The target is a bacterial DUF3768 domain-containing protein: MTSPTPPSSLSRLAEQNDAFRKGLPDSPALKGQRVHTRGVDAFGLEIVLDIWARVRRFDQFTDGNDPHGEHDFGSFVHPVAGKIFWKIDYYDRDYHMGSDDPCDPDQTRRVLTVLLAEEY

The starting antibody Fv, numbered sequentially along its heavy (H:) and light (L:) chains, is: VH: QVQLVQSGAEVKKPGSSVKVSCKASGGTFSDQPIHWVRQAPGQGLEWMGIIAHSIAFTYYNQRFKGRVTITADESTSTAYMELSSLRSEDTAVYYCARKRDGDKSDLLLSVWGQGTLVTVSS VL: DIVMTQTPLSLSVTPGQPASISCRSSQSLLFFDGSYRLHWYLQKPGQSPQLLIYEASNRFSGVPDRFSGSGSGTDFTLKISRVEAEDVGVYYCMQNVLTPFTFGQGTKLEIK

Predicted structure:
């Protein structure tokens, strides 16, 4: 549970997280890693690619699943793989500690993780 | 239909790196994964890995882990494969491949580049 | 890794006669949608591989109907009902059900 972010910073944070998740070409300043777990990998590459496509186009943010409006977590049911979670975590430049300012792309490294619900 | 045109043949020394390009034309680039496959002289085909640029995704055959890097540049519709720490057994023809537009499976290798011969010799 | 084993590794065929190539996998190639993710390629001399048959039995666009594929589970066959001169080259089976994707060793087809 984190303190509420000011409205203008919150809008920027959600936009940054959306851009990073979607892999948009015009967001090269957003640095980080995009990974999936061994449990996801076990379904084979075609299913893995479909899971990632669904993560990329995810847009069902609600007050219930995104109470702070950060767009840093979501879930969906994949017809083959079952319930999938994705999340973005904010790290410093060396991936040692959390970022002091997630909105600052220079000091922030994002890790987007795609995982099975049972792995959460 | 999409065509894949690769960079020209290269001669490299052991221990160096090579970067092969694969330019797509006449089709959709950003939504279509590009695979890399190699073939040593007189040998069979070996899948190296894949890039799905639109979702910022790469996956490598573990055999090449640590030595292969696959990237893409959407603005030029070009994928790249870089193989480092070259050895004589890396002498091969390197192919890029992807599906044809309209094919149902993203993993179907229905369109192939012409191949790039990389020769590693001292 | 799924090992793909082709037999024979080489065959010589009189024009107009049939040819048959076997491909066996070390585990089932059945995908969740009920299809078998086994594909056949031809590499003609000096050329890139070209797709002939996908998902065990479907001819790719432009492939003559003298080519057919069959099989299930771990045992698959490519047949050419009537070999022609342009069929010379090396035939590969390939699986893409699990990474790394793997090819058979190849079967070289020659004309007698």
């Amino acid at each position: 549970m984190t303190s509420p972010t000011p409205p203008s910073s919150l809008s920027r944070l959600a936009e940054q997280n959306d851009a990073f998740r979607k892999g948009l070409p015009d967001s090269p300043a957003l640095k980080g890693q995009r990974v999936h777990t061994r449990g996801v990998d076990a379904f084979g590459l075609e299913i893995v690619l479909d899971i990632w496509a669904r993560v990329r186009r995810f847009d069902q943010f609600t007050d219930g699943n995104d109470p702070h409006g950060e767009h840093d977590f979501g879930s969906f049911v994949h017809p083959v793989a079952g319930k999938i979670f994705w999340k973005i975590d904010y790290y410093d430049r060396d991936y040692h500690m959390g970022s002091d300012d997630p909105c600052d792309p220079d000091q922030t490294r994002r890790v987007l993780t795609v995982l099975l619900a049972e792995e959460y | 239909q999409v065509q894949l045109v690769q960079s020209g043949a290269e001669v490299k020394k052991p221990g160096s790196s090579v970067k092969v390009s694969c330019k797509a034309s006449g089709g959709t680039f950003s939504d279509q994964p590009i695979h890399w496959v190699r073939q040593a002289p007189g040998q069979g085909l070996e899948w190296m890995g894949i890039i799905a640029h639109s979702i910022a995704f790469t996956y490598y055959n573990q055999r090449f882990k640590g030595r292969v890097t696959i990237t893409a540049d959407e603005s030029t519709s070009t994928a790249y494969m870089e193989l480092s720490s070259l050895r004589s057994e890396d002498t091969a023809v390197y192919y890029c491949a992807r599906k044809r537009d309209g094919d149902k499976s993203d993993l179907l290798l229905s369109v192939w580049g012409q191949g790039t011969l990389v020769t590693v010799s001292s | 890794d799924i090992v793909m084993t082709q037999t024979p590794l080489s065959l010589s065929v009189t024009p107009g006669q049939p040819a048959s190539i076997s491909c066996r996998s070390s585990q089932s190639l059945l995908f969740f949608d009920g299809s078998y993710r086994l594909h056949w390629y031809l590499q003609k001399p000096g050329q890139s591989p070209q797709l002939l048959i996908y998902e065990a039995s479907n001819r790719f666009s432009g492939v003559p109907d003298r080519f057919s594929g069959s099989g299930s589970g771990t045992d698959f066959t490519l047949k050419i009902s009537r070999v022609e001169a342009e069929d010379v080259g090396v035939y590969y089976c390939m699986q893409n059900v699990l990474t790394p994707f793997t090819f058979g060793q190849g079967t070289k087809l020659e004309i007698k």

All structures and outcomes here are computed predictions, and none comes from a measurement.

## Design 1: H:Ala52→Val

The predicted binding call for H:Ala52→Val is no change. In CDR-H2, alanine only grazes target Leu49, whereas the larger valine rests against it. The added hydrophobic contact brings no clear benefit, so the starting design remains the incumbent, the best so far.

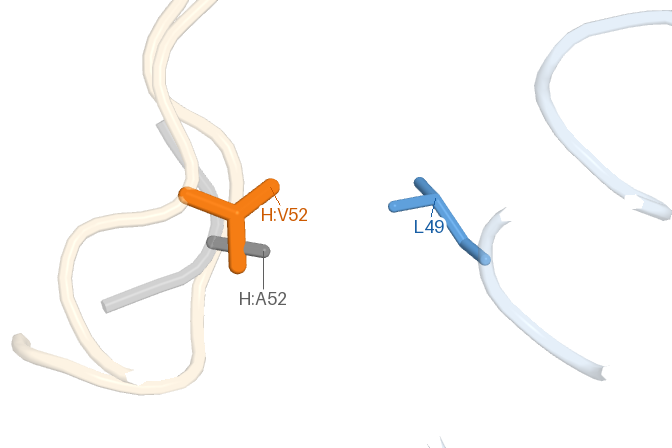
H:Ala52→Val beside target Leu49, with the old side chain gray, the new one orange and the target blue. These views use one predicted model apiece and draw its polar contacts as dashes; the discussion ignores those that don't recur across predictions.

## Design 2: H:Ile50→Tyr

Against the incumbent, H:Ile50→Tyr is computed to be worse. This CDR-H2 isoleucine lies against Leu45, in a target helix. With tyrosine the complex cannot be modelled reliably, perhaps because the ring needs more room than the site offers. Isoleucine stays.

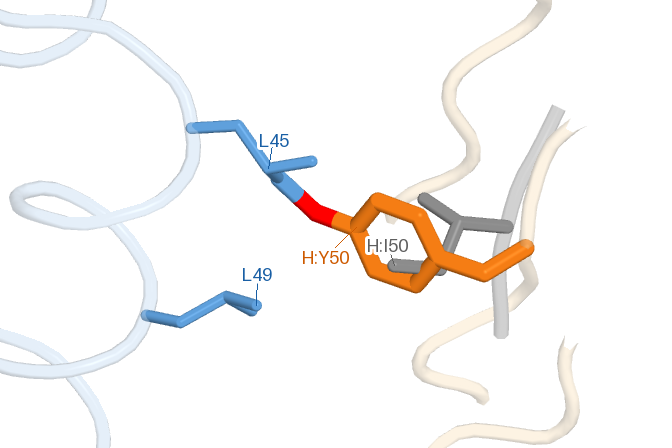
H:Ile50→Tyr with target Leu45 and Leu49.

## Design 3: L:Thr99→Phe

L:Thr99→Phe reads as a loss for predicted binding. Threonine meets target Leu45 from CDR-L3, while the phenylalanine variant finds no dependable binding arrangement. Crowding is a plausible cause, though there are no new contacts to check it against. The swap is dropped.

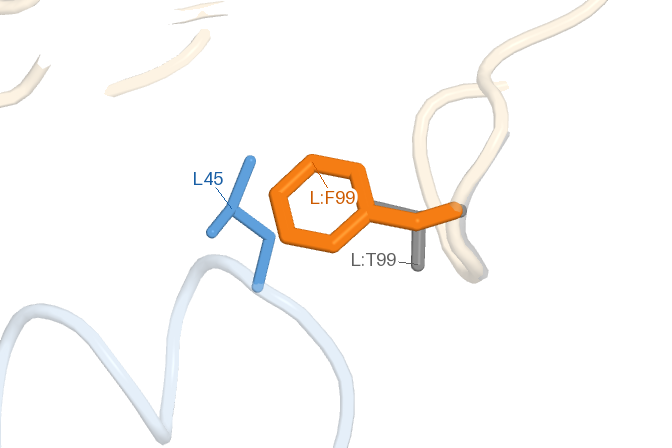
L:Thr99→Phe laid onto the earlier design's pose, beside target Leu45.

## Design 4: H:Ile55→Tyr

The variant H:Ile55→Tyr gives parity in predicted affinity. Isoleucine in CDR-H2 leans on target Trp52 and Arg56, but tyrosine keeps no consistent contact with the target. The contacts do not explain why this costs so little. The incumbent stands.

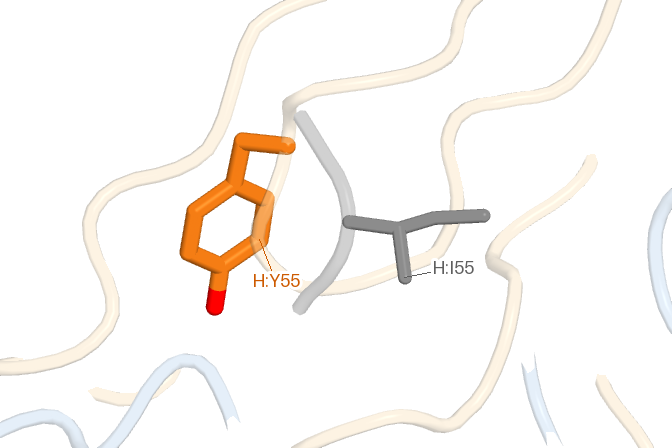
H:Ile55→Tyr, with the old binder laid onto the new pose and no target residue near enough to draw.

## Design 5: H:Ala56→Trp

H:Ala56→Trp is expected to make little difference to binding. Tryptophan preserves this CDR-H2 position's contact with Arg34, on a target strand, and extends to Gly23 in a target loop. The site appears to tolerate bulk without rewarding it, and alanine is retained.

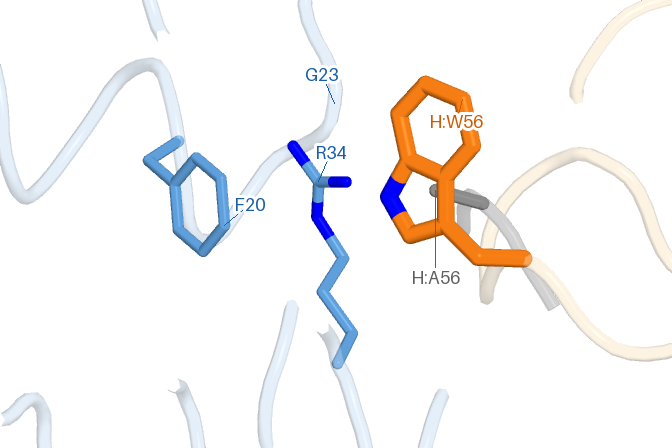
H:Ala56→Trp with target Phe20, Gly23 and Arg34.

## Design 6: L:Thr99→Ile

For L:Thr99→Ile, the computed binding call is a loss. Threonine's contact with target Leu45 gives way to a complex whose geometry is uncertain. Isoleucine is branched like threonine but, like phenylalanine, is larger and lacks the hydroxyl, suggesting that size, polarity or both matter here. Threonine stays.

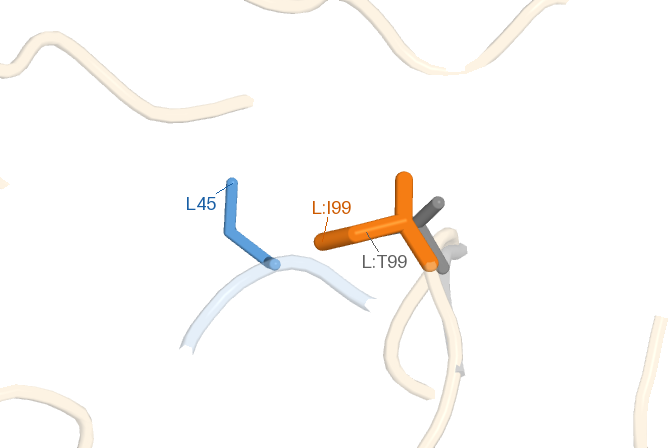
L:Thr99→Ile laid onto the earlier design's pose, beside target Leu45.

## Design 7: L:Phe101→Pro

Compared with the incumbent, L:Phe101→Pro is predicted to be far better. The CDR-L3 phenylalanine touches target Leu45, whereas proline makes no lasting target contact. The gains appear elsewhere: H:Tyr59 now meets target Leu45, L:Thr99 hydrogen-bonds to that leucine's backbone, and the backbone of H:Ser54 hydrogen-bonds to target Arg56.

Removing a bulky ring, or restricting the loop with proline, may let the surrounding residues seat better. A swap can thus help even as it surrenders its own contact. This design becomes the incumbent.

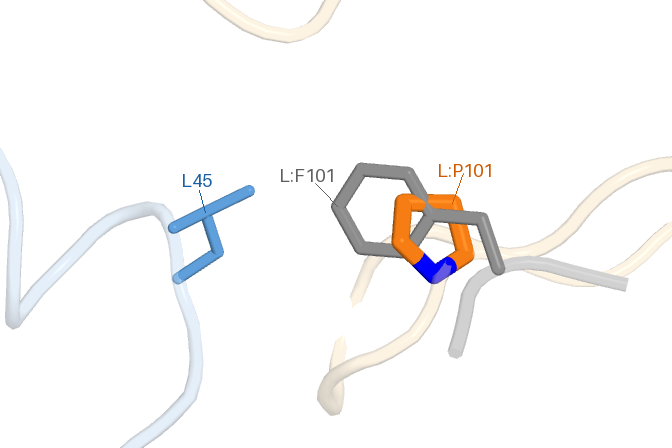
L:Phe101→Pro with target Leu45.

## Design 8: H:Ser105→Tyr

H:Ser105→Tyr amounts to a non-event for modelled binding. Both side chains merely brush target Glu46 from CDR-H3. Elsewhere, H:Leu107 gains contact with target Leu49 while H:Ala56 loses target Arg34, changes that may offset each other. The swap is not carried forward.

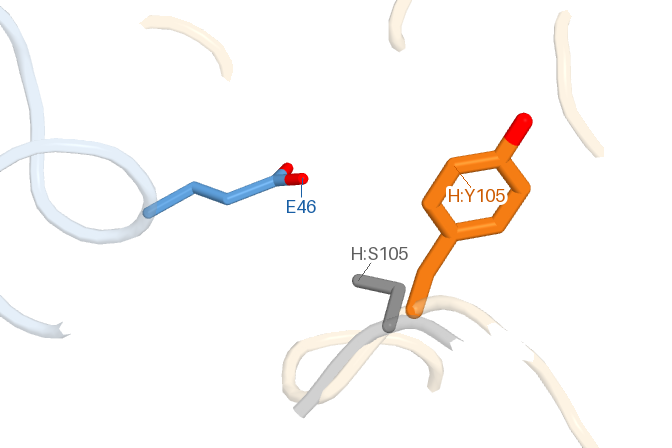
H:Ser105→Tyr with target Glu46.

## Design 9: L:Phe32→Met

The variant L:Phe32→Met shows a large loss in predicted affinity. In CDR-L1, phenylalanine covers a hydrophobic patch formed by target Phe43, Ile47 and Val80. Methionine still reaches Phe43 and Val80 but misses Ile47. A flexible chain seems a poor substitute for a broad, rigid ring, even though both are nonpolar. Phenylalanine is kept.

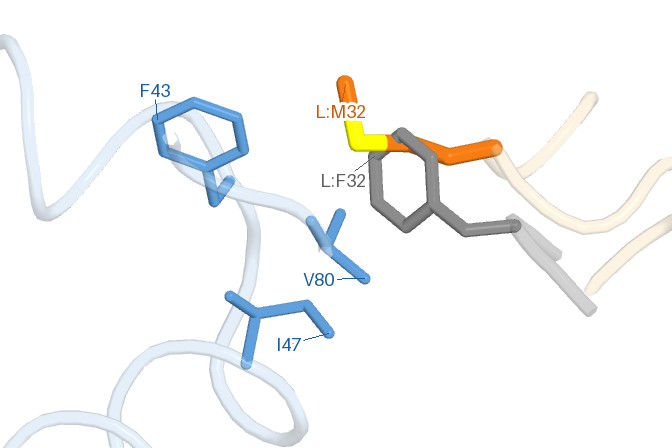
L:Phe32→Met with target Phe43, Ile47 and Val80.

## Design 10: L:Thr99→Phe

L:Thr99→Phe, now made alongside L:Pro101, is expected to impair binding severely. Threonine's hydrogen bond to the target Leu45 backbone is replaced by ring contacts with target Asp41, Leu45 and Val48, and the antibody shifts. H:His53 reaches target Leu24 and H:Ile55 reaches target Leu49, but H:Trp47, H:Phe57 and H:Tyr59 all lose Leu45.

The ring apparently makes its own contacts at the expense of the pocket around that leucine. The incumbent is unchanged.

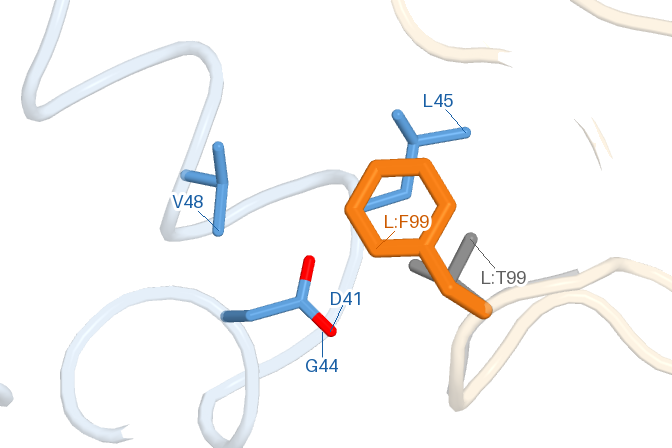
L:Thr99→Phe with target Asp41, Gly44, Leu45 and Val48.

## Design 11: H:Ile55→Leu

The predicted binding call for H:Ile55→Leu is a gain. Both isomers sit against target Trp52, Ala53 and Arg56, so the contacts alone do not account for the difference. Moving the branch farther from the backbone may improve the fit to this helical surface. Leucine joins L:Pro101 in the new incumbent.

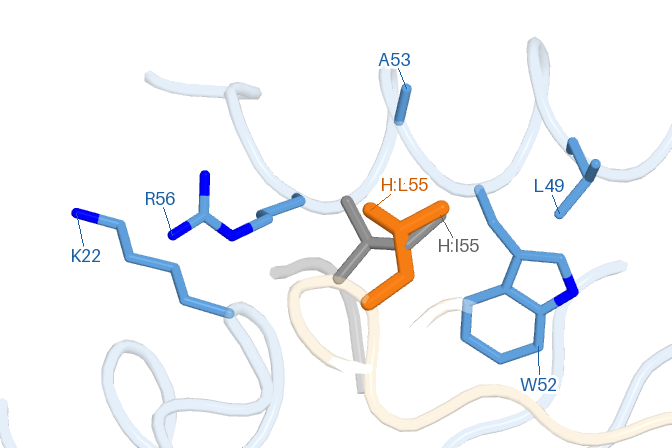
H:Ile55→Leu with target Lys22, Leu49, Trp52, Ala53 and Arg56.

## Design 12: L:Asn96→Thr

Set against that incumbent, L:Asn96→Thr is computed to be better. Asparagine in CDR-L3 has no persistent target contact, and threonine only skims target Glu46. Nearby, however, L:Thr99 adds packing against target Leu45 to its hydrogen bond. The benefit may therefore be indirect, arising from the shape of the loop. The swap is carried forward.

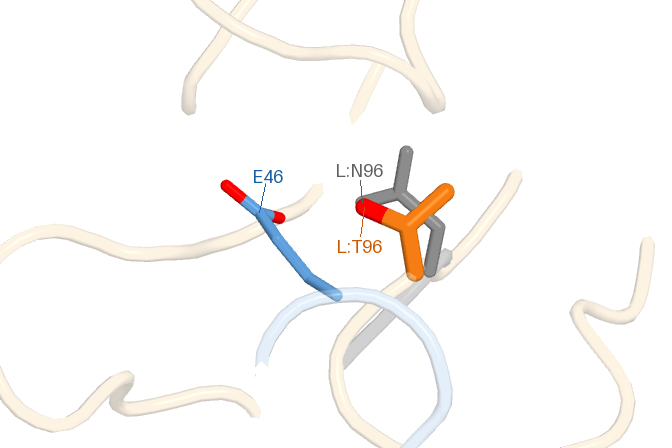
L:Asn96→Thr with target Glu46.

## Design 13: H:Leu55→Asp

H:Leu55→Asp comes out as a loss for modelled binding. Aspartate gives up leucine's contacts with target Trp52, Ala53 and Arg56 and forms no stable salt bridge with the arginine. H:His53 picks up Ala53 and Arg56, but the hydrogen bonds from H:Ser54 to target Arg56 and from H:Ser105 to target Glu46 disappear.

Tyrosine at this position also loses contact, in an earlier background, without a clear penalty. Aspartate's charge or the broken hydrogen bonds may therefore matter more than the lost packing. Leucine stays.

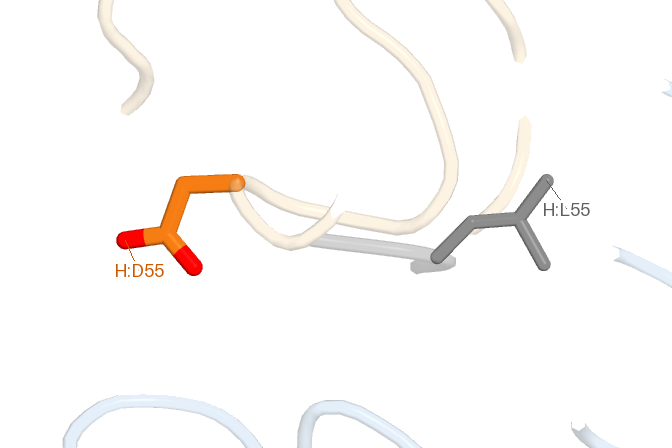
H:Leu55→Asp, with the old binder laid onto the new pose and no target residue near enough to draw.

## Design 14: L:Phe32→Tyr

L:Phe32→Tyr is predicted to leave binding about the same. Tyrosine covers target Phe43, Ile47 and Val80 just as phenylalanine does. Together with the methionine result, this suggests that the aromatic ring matters and the hydroxyl adds little. The incumbent keeps phenylalanine.

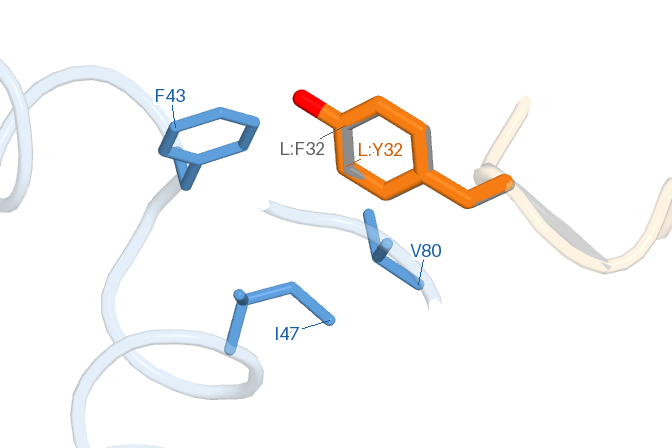
L:Phe32→Tyr with target Phe43, Ile47 and Val80.

## What the target wants from a binder

The best design overall is H:Ile55→Leu/L:Asn96→Thr/L:Phe101→Pro, which has a confidently modelled interface and is predicted to bind far better than the start.

Its sequence is: VH: QVQLVQSGAEVKKPGSSVKVSCKASGGTFSDQPIHWVRQAPGQGLEWMGIIAHSLAFTYYNQRFKGRVTITADESTSTAYMELSSLRSEDTAVYYCARKRDGDKSDLLLSVWGQGTLVTVSS VL: DIVMTQTPLSLSVTPGQPASISCRSSQSLLFFDGSYRLHWYLQKPGQSPQLLIYEASNRFSGVPDRFSGSGSGTDFTLKISRVEAEDVGVYYCMQTVLTPPTFGQGTKLEIK

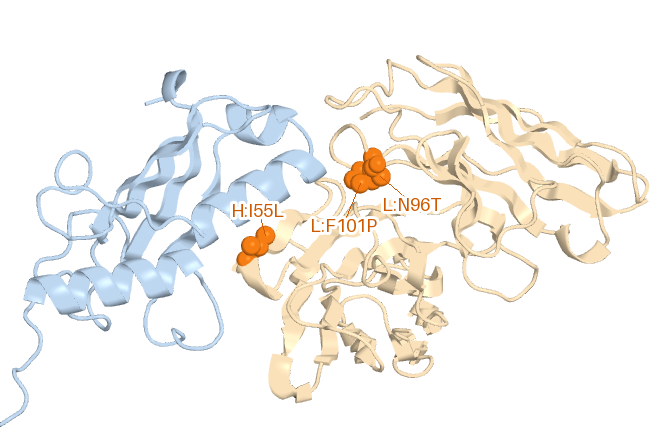
The whole final complex, with the target pale blue, the binder pale orange and the side chains that differ from the start as orange spheres.

The predictions favor a largely hydrophobic pocket around target Leu45, built from H:Trp47, H:Ile50, H:Phe57, H:Tyr59, H:Leu107 and L:Thr99. Beside it, they favor an aromatic ring at L:32 for target Phe43, Ile47 and Val80, and leucine at H:55 for target Trp52, Ala53 and Arg56. In CDR-L3 they prefer proline at L:101, threonine at L:96 and a small hydrogen-bonding threonine at L:99.

Polar partners complete the modelled interface. Target Glu46, flanked by L:Phe31 and H:Leu107, takes a salt bridge from L:Arg37 and a hydrogen bond from H:Ser105. H:Tyr59 hydrogen-bonds to target Asp41, and the H:Ser54 backbone to target Arg56.

The predictions disfavor tyrosine at H:50, larger nonpolar side chains at L:99, methionine at L:32 and aspartate at H:55. Extra bulk at H:52, H:56 or H:105 brings no clear gain, so a good fit around target Leu45 appears more valuable than larger side chains.